The target is an FecR protein domain-containing protein from Bacillales.

Target sequence: MAKLSKSGAFHFTTSGTKALFVVPKGVDGTIAISNNSNKAFVLLLNGAITISVKPYTIARIGTLSGGFSTRVAIRTRGAVNGAFIFQQT

Starting binder, a minibinder: SAMRREFERVRRTREFRDFRVESEEPRLRRAGGGRYAIWRLYRPLEPGSPRVEDVFLIFAQPLDAPDDGDATTVFTVSMPDGLSPDDLRVPED

Structure prediction before any mutation:
């Protein structure tokens, strides 16, 4: 059975909340999000949990989703660049 | 509760059983239609190191889920270089 894997790069130039991807309900995995820019951005999980991601660093989140999906987004103030990887475990 | 049960299960897994828990009582939050319980775990980054690796275990259920229901979502957030414990927030509405 194939495991879910998602990845992508992002290049945002405007401020605001930008959706990146969604981990489906019942899917466990790991998320890595890199900030490849000189500005911090905020990582949001389901619009409720916020994590500040400093310039040129990586945030790592594990998910053991049993109740509802996980909407992954970032909130930016101006231009940011980065990438994300999700791998189902 | 379901969140306590899941926390106890997860903390005994190979990934987390070497971590110490900051407090046996979770921080409790309600936000965005969910209930959240948050535990902080930590361990030395290297044997003998004064620096620690922080992991937040975050458990969530929909507000309409029964307390003893199975609908618990777990987030684990590792705090590597560039993230501090103060950078993680679950604001209350």

The structures described here are computer models, and every reported effect on binding is likewise a calculated prediction that no experiment has tested.

### Step 1: position 91

The first replacement was P to L at position 91 of the binder, made in the starting design, which served as the first reference. Predicted affinity rose by a large margin, and the leucine was carried forward. Position 91 lies in a loop just after the binder's fifth strand. The proline had rested against the target's A48. The leucine instead paired with A48 through a backbone-to-backbone hydrogen bond and packed against the target's T50. Nearby, the backbone of the binder's R89 gained a hydrogen bond to T50. Farther off, the binder's P62 and A71 both gained contacts with the target's G67. The new backbone bond, which the proline had not made, probably accounts for part of the gain.

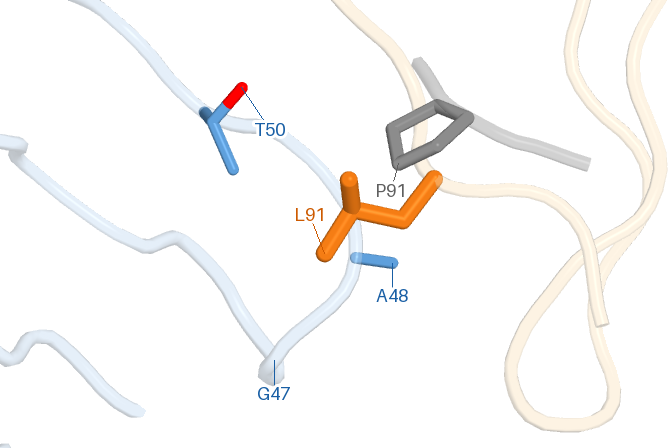
P to L at position 91, with the old side chain in gray, the new one in orange and the target's G47, A48 and T50 in blue. In every panel, a dashed line is a polar contact in that particular model; the description keeps to bonds found in a majority of the models.

### Step 2: positions 9, 79 and 88

Three replacements came together: R to I at position 9, M to T at position 79 and L to V at position 88. The trio ranked higher than the reference and became the new one. Position 9, on the first helix, had only grazed the target's L64, and the isoleucine kept no lasting contact. On strand 4, threonine packed against the target's A59 just as methionine had. On strand 5, leucine 88 had packed against the target's I51, while the smaller valine only touched T50. The backbone bond from R89 to T50 gained in the previous step was also lost. On contacts alone this looks like a slight retreat, so they don't explain the improvement, and the step cannot say which replacement brought it.

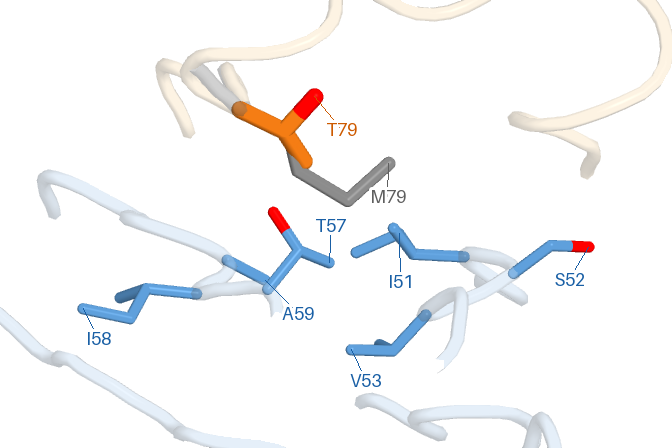
M to T at position 79, with the target's I51, S52, V53, T57, I58 and A59.

### Step 3: position 73

Here T was changed to A at position 73, on strand 4. The variant scored far below the reference and was set aside. In the reference, the threonine side chain made hydrogen bonds to the backbone of the target's G66 and G67. Alanine has no hydroxyl group, so those bonds disappeared. It packed against the target's F68 and gained a backbone pairing with L64, but the binder's A71 lost its backbone bond with G67, and V77 lost its packing on I61. The missing hydroxyl is the likeliest cause of the fall.

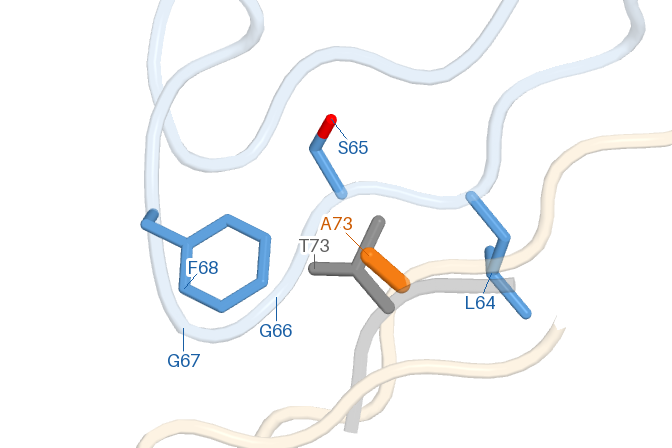
T to A at position 73, with the target's L64, S65, G66, G67 and F68.

### Step 4: position 76

The replacement was T to R at position 76, also on strand 4. Predicted affinity fell steeply, and the reference stayed as it was. The threonine had held the target's G62 twice, through a backbone pairing and through a side-chain hydrogen bond to the glycine's backbone. Arginine kept the pairing and packed against G62, but its side chain made no such bond. Its much greater size and its charge may suit this spot poorly, though the contacts show only a modest loss for so large a drop.

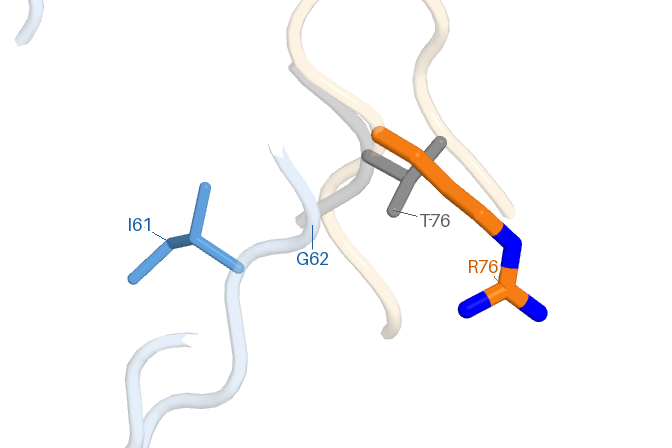
T to R at position 76, with the target's I61 and G62.

### Step 5: positions 36, 74 and 81

This step combined Y to I at position 36, V to W at position 74 and D to A at position 81. Together they ranked far lower than the reference and were not kept. Tyrosine 36, on strand 2, had packed against the target's A48 and I49; isoleucine reached only I49. Tryptophan 74 still packed against the target's L64 but lost the backbone pairing that valine had made there. Position 81, in a loop, made only light contact before and after. T73 also lost its side-chain bonds to G66 and G67, and A71 its bond with G67. The bulk of tryptophan may have disturbed strand 4, but the step does not separate the three effects.

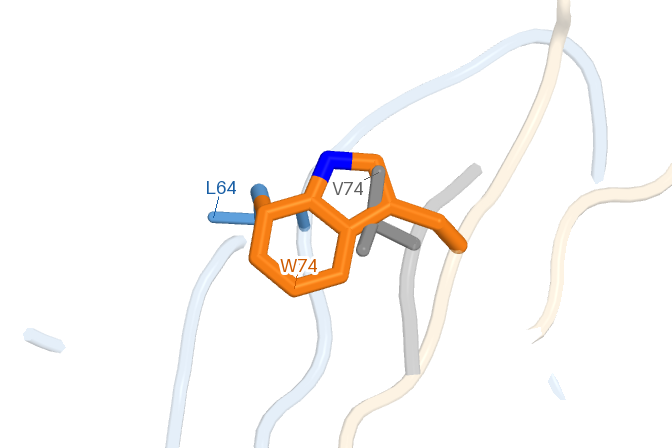
V to W at position 74, with the target's L64.

### Step 6: position 72

T was changed to S at position 72, in the loop leading into strand 4. Despite the close similarity of the two residues, predicted affinity dropped by a large margin, and threonine stayed. Its side chain had only brushed the target's L64, S65, G66 and G67, and serine did much the same, without reaching G67. The one clear loss was next door, where A71 no longer formed its backbone bond with G67. That seems too little to explain the size of the fall.

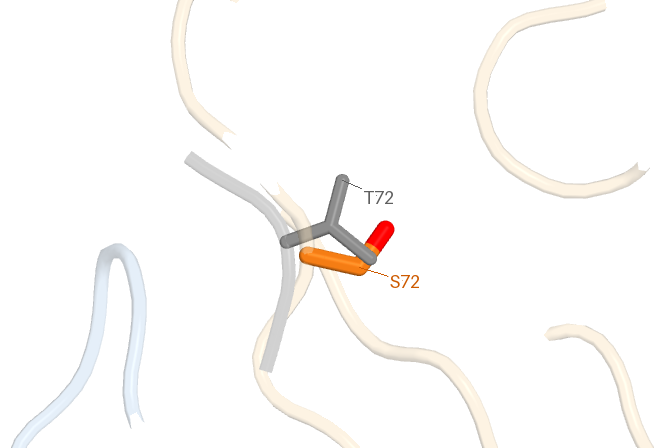
T to S at position 72, where no target residue lies close enough to be drawn.

### Step 7: positions 61, 78 and 87

Three replacements were made at once: Q to L at position 61, S to Y at position 78 and D to W at position 87. The combination scored far below the reference, which was retained. Leucine 61, on strand 3, touched the target's F68 as lightly as glutamine had. Tyrosine 78, on strand 4, kept the backbone pairing with the target's R60 and added packing against it. The clearest loss was in the loop at position 87, where aspartate had formed a salt bridge with the target's K54. Tryptophan kept the backbone pairing with S52 and packed on I51, but carries no charge to offer the lysine. That may have contributed, although no single replacement was isolated.

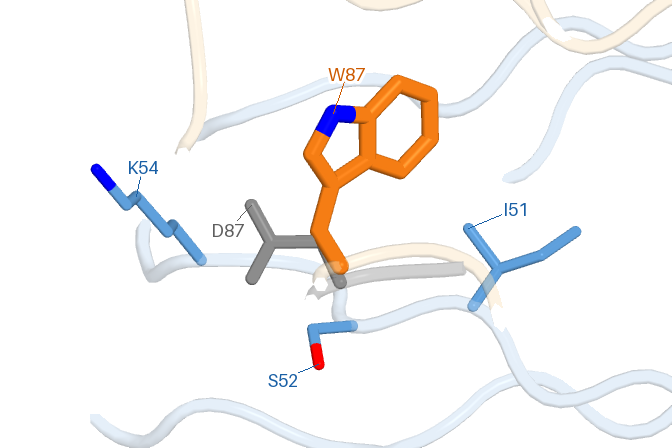
D to W at position 87, with the target's I51, S52 and K54.

### Step 8: positions 87, 88 and 91

The next set was D to N at position 87, V to I at position 88 and L to I at position 91. Predicted affinity was far lower, and none of the three was adopted. All three positions lost their steady contacts with the target. Gone were the pairing with S52 and the salt bridge with K54 at position 87, and the pairing with A48 and packing on T50 at position 91. T73 also lost its side-chain bond to G66. Such a broad loss suggests that this whole edge of the binder came away, and the step does not show which change was responsible.

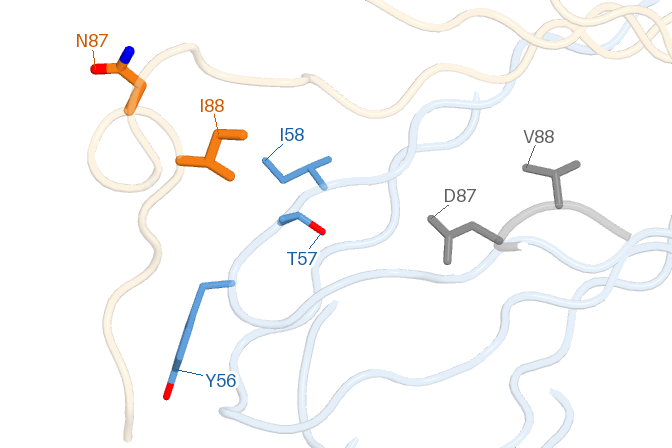
D to N at position 87 and V to I at position 88, with the old binder laid onto the new pose and the target's Y56, T57 and I58.

### Step 9: position 79

T was returned to M at position 79, this time alone. The variant scored level with the reference, so threonine was kept. Methionine packed against the target's V53 as well as A59, whereas threonine had reached only A59. The extra packing brought no predicted advantage. It also suggests that the change at position 79 was not the main source of the gain in step 2.

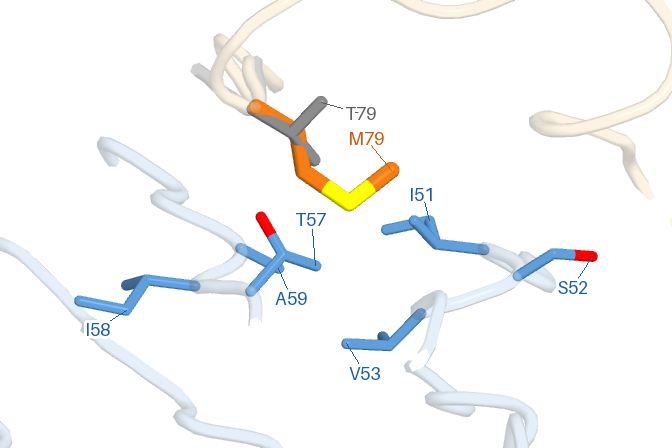
T to M at position 79, with the target's I51, S52, V53, T57, I58 and A59.

### Step 10: positions 75, 83 and 87

This step joined F to M at position 75, L to F at position 83 and D to E at position 87. It ranked far below the reference and was dropped. The modelled placement was too uncertain for its new contacts to be read. What was at stake is clearer: phenylalanine 75, on strand 4, had packed against the target's L45, I49, I61, T63 and T70. Losing that broad aromatic side chain is a plausible cause, but the other two changes cannot be ruled out.

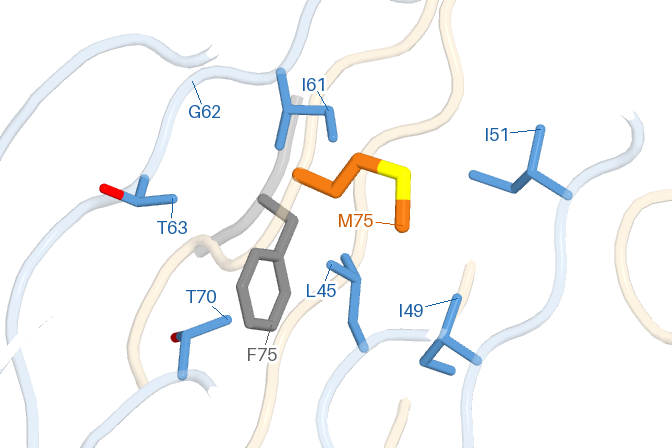
F to M at position 75, with the target's L45, I49, I51, I61, G62, T63 and T70.

### Step 11: position 31

At position 31, on strand 1, A was replaced by L. Predicted affinity fell far, and alanine was kept. Alanine had only touched the target's A48, while leucine packed firmly against it, and no other contact was lost. More contact therefore went with a much poorer prediction. Leucine may be too large for the space here, but the contacts do not show it.

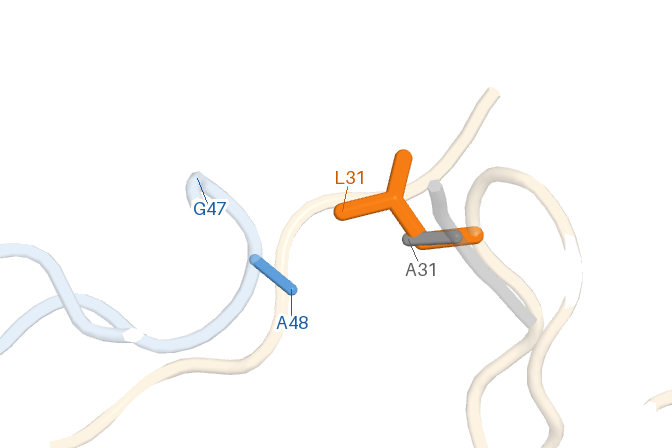
A to L at position 31, with the target's G47 and A48.

### Step 12: positions 73, 74 and 77

Three conservative replacements on strand 4 were combined: T to S at position 73, V to I at position 74 and V to I at position 77. The result was about even with the reference, which stayed in place. Serine kept the side-chain bonds to the backbone of G66 and G67. Isoleucine 74 kept its pairing with and packing on L64, and isoleucine 77 still packed against I51 and I61. The only recorded loss was T76's side-chain bond to G62. Serine shares threonine's hydroxyl, which fits the idea that this group matters at position 73.

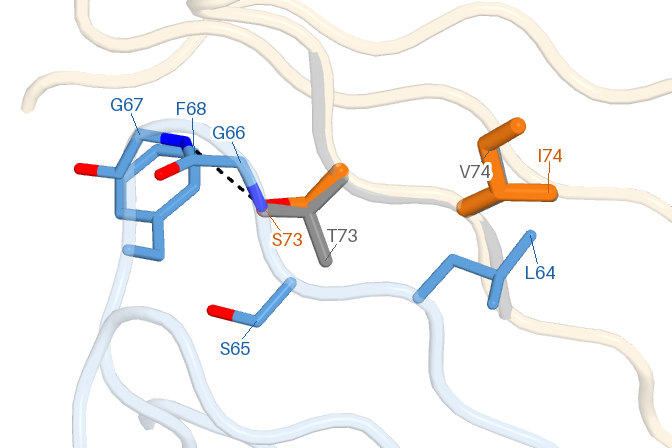
T to S at position 73 and V to I at position 74, with the target's L64, S65, G66, G67 and F68.

### Step 13: position 36

Y was changed to F at position 36, which removes a single hydroxyl group. The prediction was far worse, and tyrosine remained. Phenylalanine packed against A48 and I49 exactly as tyrosine had, and V88 even gained packing on I51. The losses lay elsewhere, as P62 and A71 both gave up their contacts with G67. The tyrosine hydroxyl had no recorded bond to the target, so its apparent importance is not explained by direct contact.

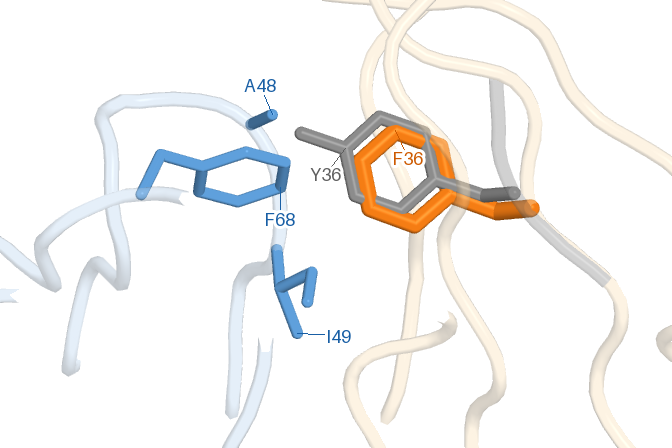
Y to F at position 36, with the target's A48, I49 and F68.

### Step 14: position 80

P was replaced by D at position 80, in the loop after strand 4. Predicted affinity rose, and aspartate entered the new reference. Proline had only skimmed the target's T57, I58 and R60. Aspartate packed against T57 and I58, paired with I58 through the backbone, and added a side-chain hydrogen bond to I58's backbone. Next to it, D81 formed a salt bridge with K54 and a backbone hydrogen bond to it, while D87 gave up its own salt bridge with that lysine. The new polar contacts with I58 probably favored the change.

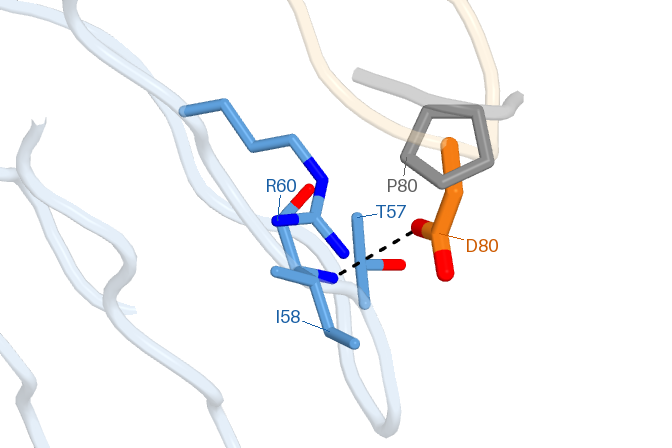
P to D at position 80, with the target's T57, I58 and R60.

### Step 15: positions 60, 62 and 87

A to D at position 60, P to M at position 62 and D to N at position 87 were tried together. They ranked lower than the reference, by a plain rather than a large margin, and were left out. Aspartate 60 and methionine 62, both on strand 3, still packed against the target's F68, but position 62 lost G67. Asparagine 87 kept its pairing with and packing on S52. Elsewhere, A71 and T73 lost bonds to G67, and D81 lost its backbone bond to K54. A charge placed against the aromatic F68 may be unfavorable, though the step does not isolate it.

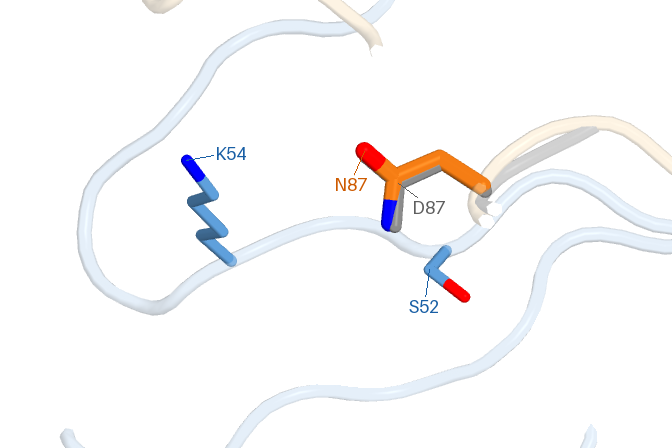
D to N at position 87, with the target's S52 and K54.

### Step 16: position 61

Q was replaced by E at position 61, on strand 3. The prediction barely moved, and glutamine was retained. Both side chains only touched the target's F68, and no other contact changed. With so little contact at this position, the added negative charge had little to act on.

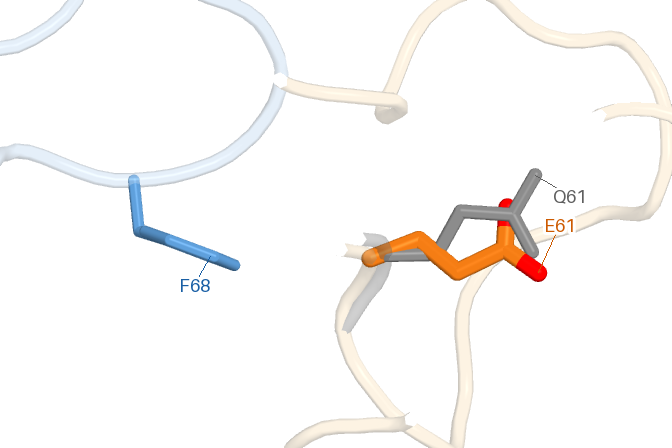
Q to E at position 61, with the target's F68.

### Step 17: position 90

At position 90, on strand 5, V gave way to Y. This variant scored far below the reference, and valine stayed. Valine had only lightly touched A48 and I49, whereas tyrosine packed against I49. A31, I38 and V88 also gained packing on the target. In exchange, F75 lost its packing on I49, and D81 lost its backbone bond to K54. The larger ring may have displaced F75 from I49.

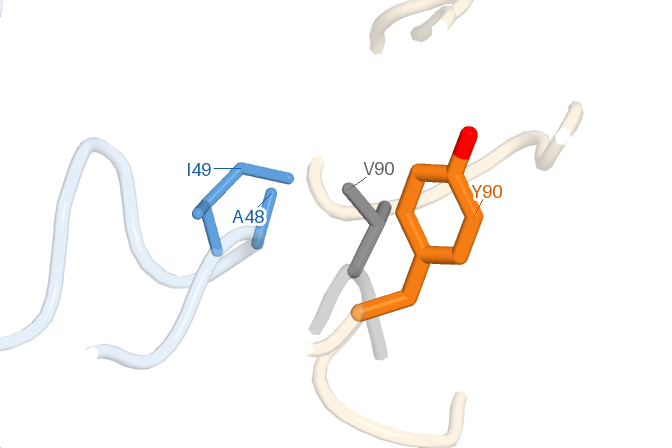
V to Y at position 90, with the target's A48 and I49.

### Step 18: position 73

The last replacement was T to F at position 73. Predicted affinity fell far, and threonine was kept. Phenylalanine packed against L64 but could not make the side-chain bonds to G66 and G67. P62 and A71 lost their contacts with G67, and V77 its packing on I61. As with alanine, the hydroxyl was gone, and here a bulky ring took its place.

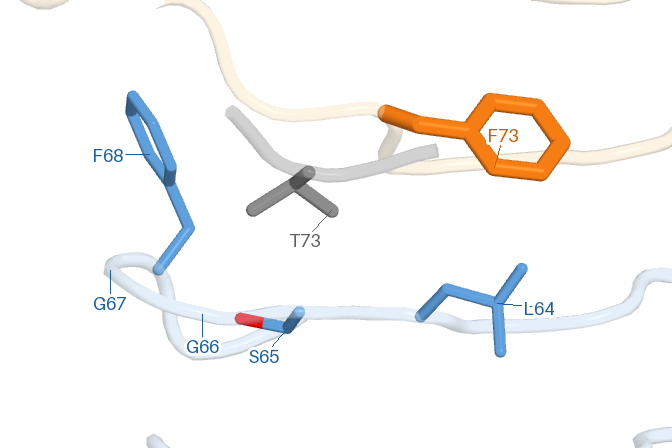
T to F at position 73, with the target's L64, S65, G66, G67 and F68.

### The final design

The best design overall was the reference set in step 14. It carries I9, T79, D80, V88 and L91, and it ranks far higher than the starting design.

Final binder: SAMRREFEIVRRTREFRDFRVESEEPRLRRAGGGRYAIWRLYRPLEPGSPRVEDVFLIFAQPLDAPDDGDATTVFTVSTDDGLSPDDVRVLED

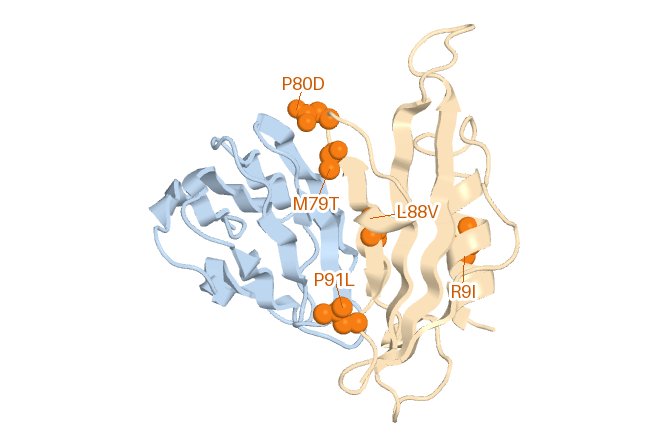
The whole final complex, with the target in pale blue, the binder in pale orange and the side chains that differ from the start as orange spheres.

### What this target wants from a binder

The predictions favor a binder whose fourth strand lies along the target's L64, G62 and R60, pairing through the backbone at positions 74, 76 and 78. Position 73 needs a small side chain with a hydroxyl to bond the backbone of G66 and G67. Threonine served, serine was tolerated alongside two other changes, and alanine and phenylalanine both fell far. Positions 74 and 77 suit medium-sized aliphatic side chains facing L64, I51 and I61. Phenylalanine at position 75 covers the widest greasy patch, though its value was tested only within a group.

Tyrosine is favored at position 36, for reasons the contacts leave open. At position 91, leucine was far better than proline. At position 80, aspartate gained bonds to I58, and an acid at 81 or 87 can answer the positive charge of K54. The evidence for those two acids comes only from combined changes.

The predictions advise against arginine at position 76 and against larger side chains at positions 31 and 90, even where these add contact. Threonine 72 is also best left alone, since even serine cost a great deal. Positions 61 and 79 are more forgiving: glutamate and methionine, respectively, changed little there. The broader lesson is that extra packing did not reliably improve the prediction, while keeping the bonds around G66 and G67 usually went with the better designs.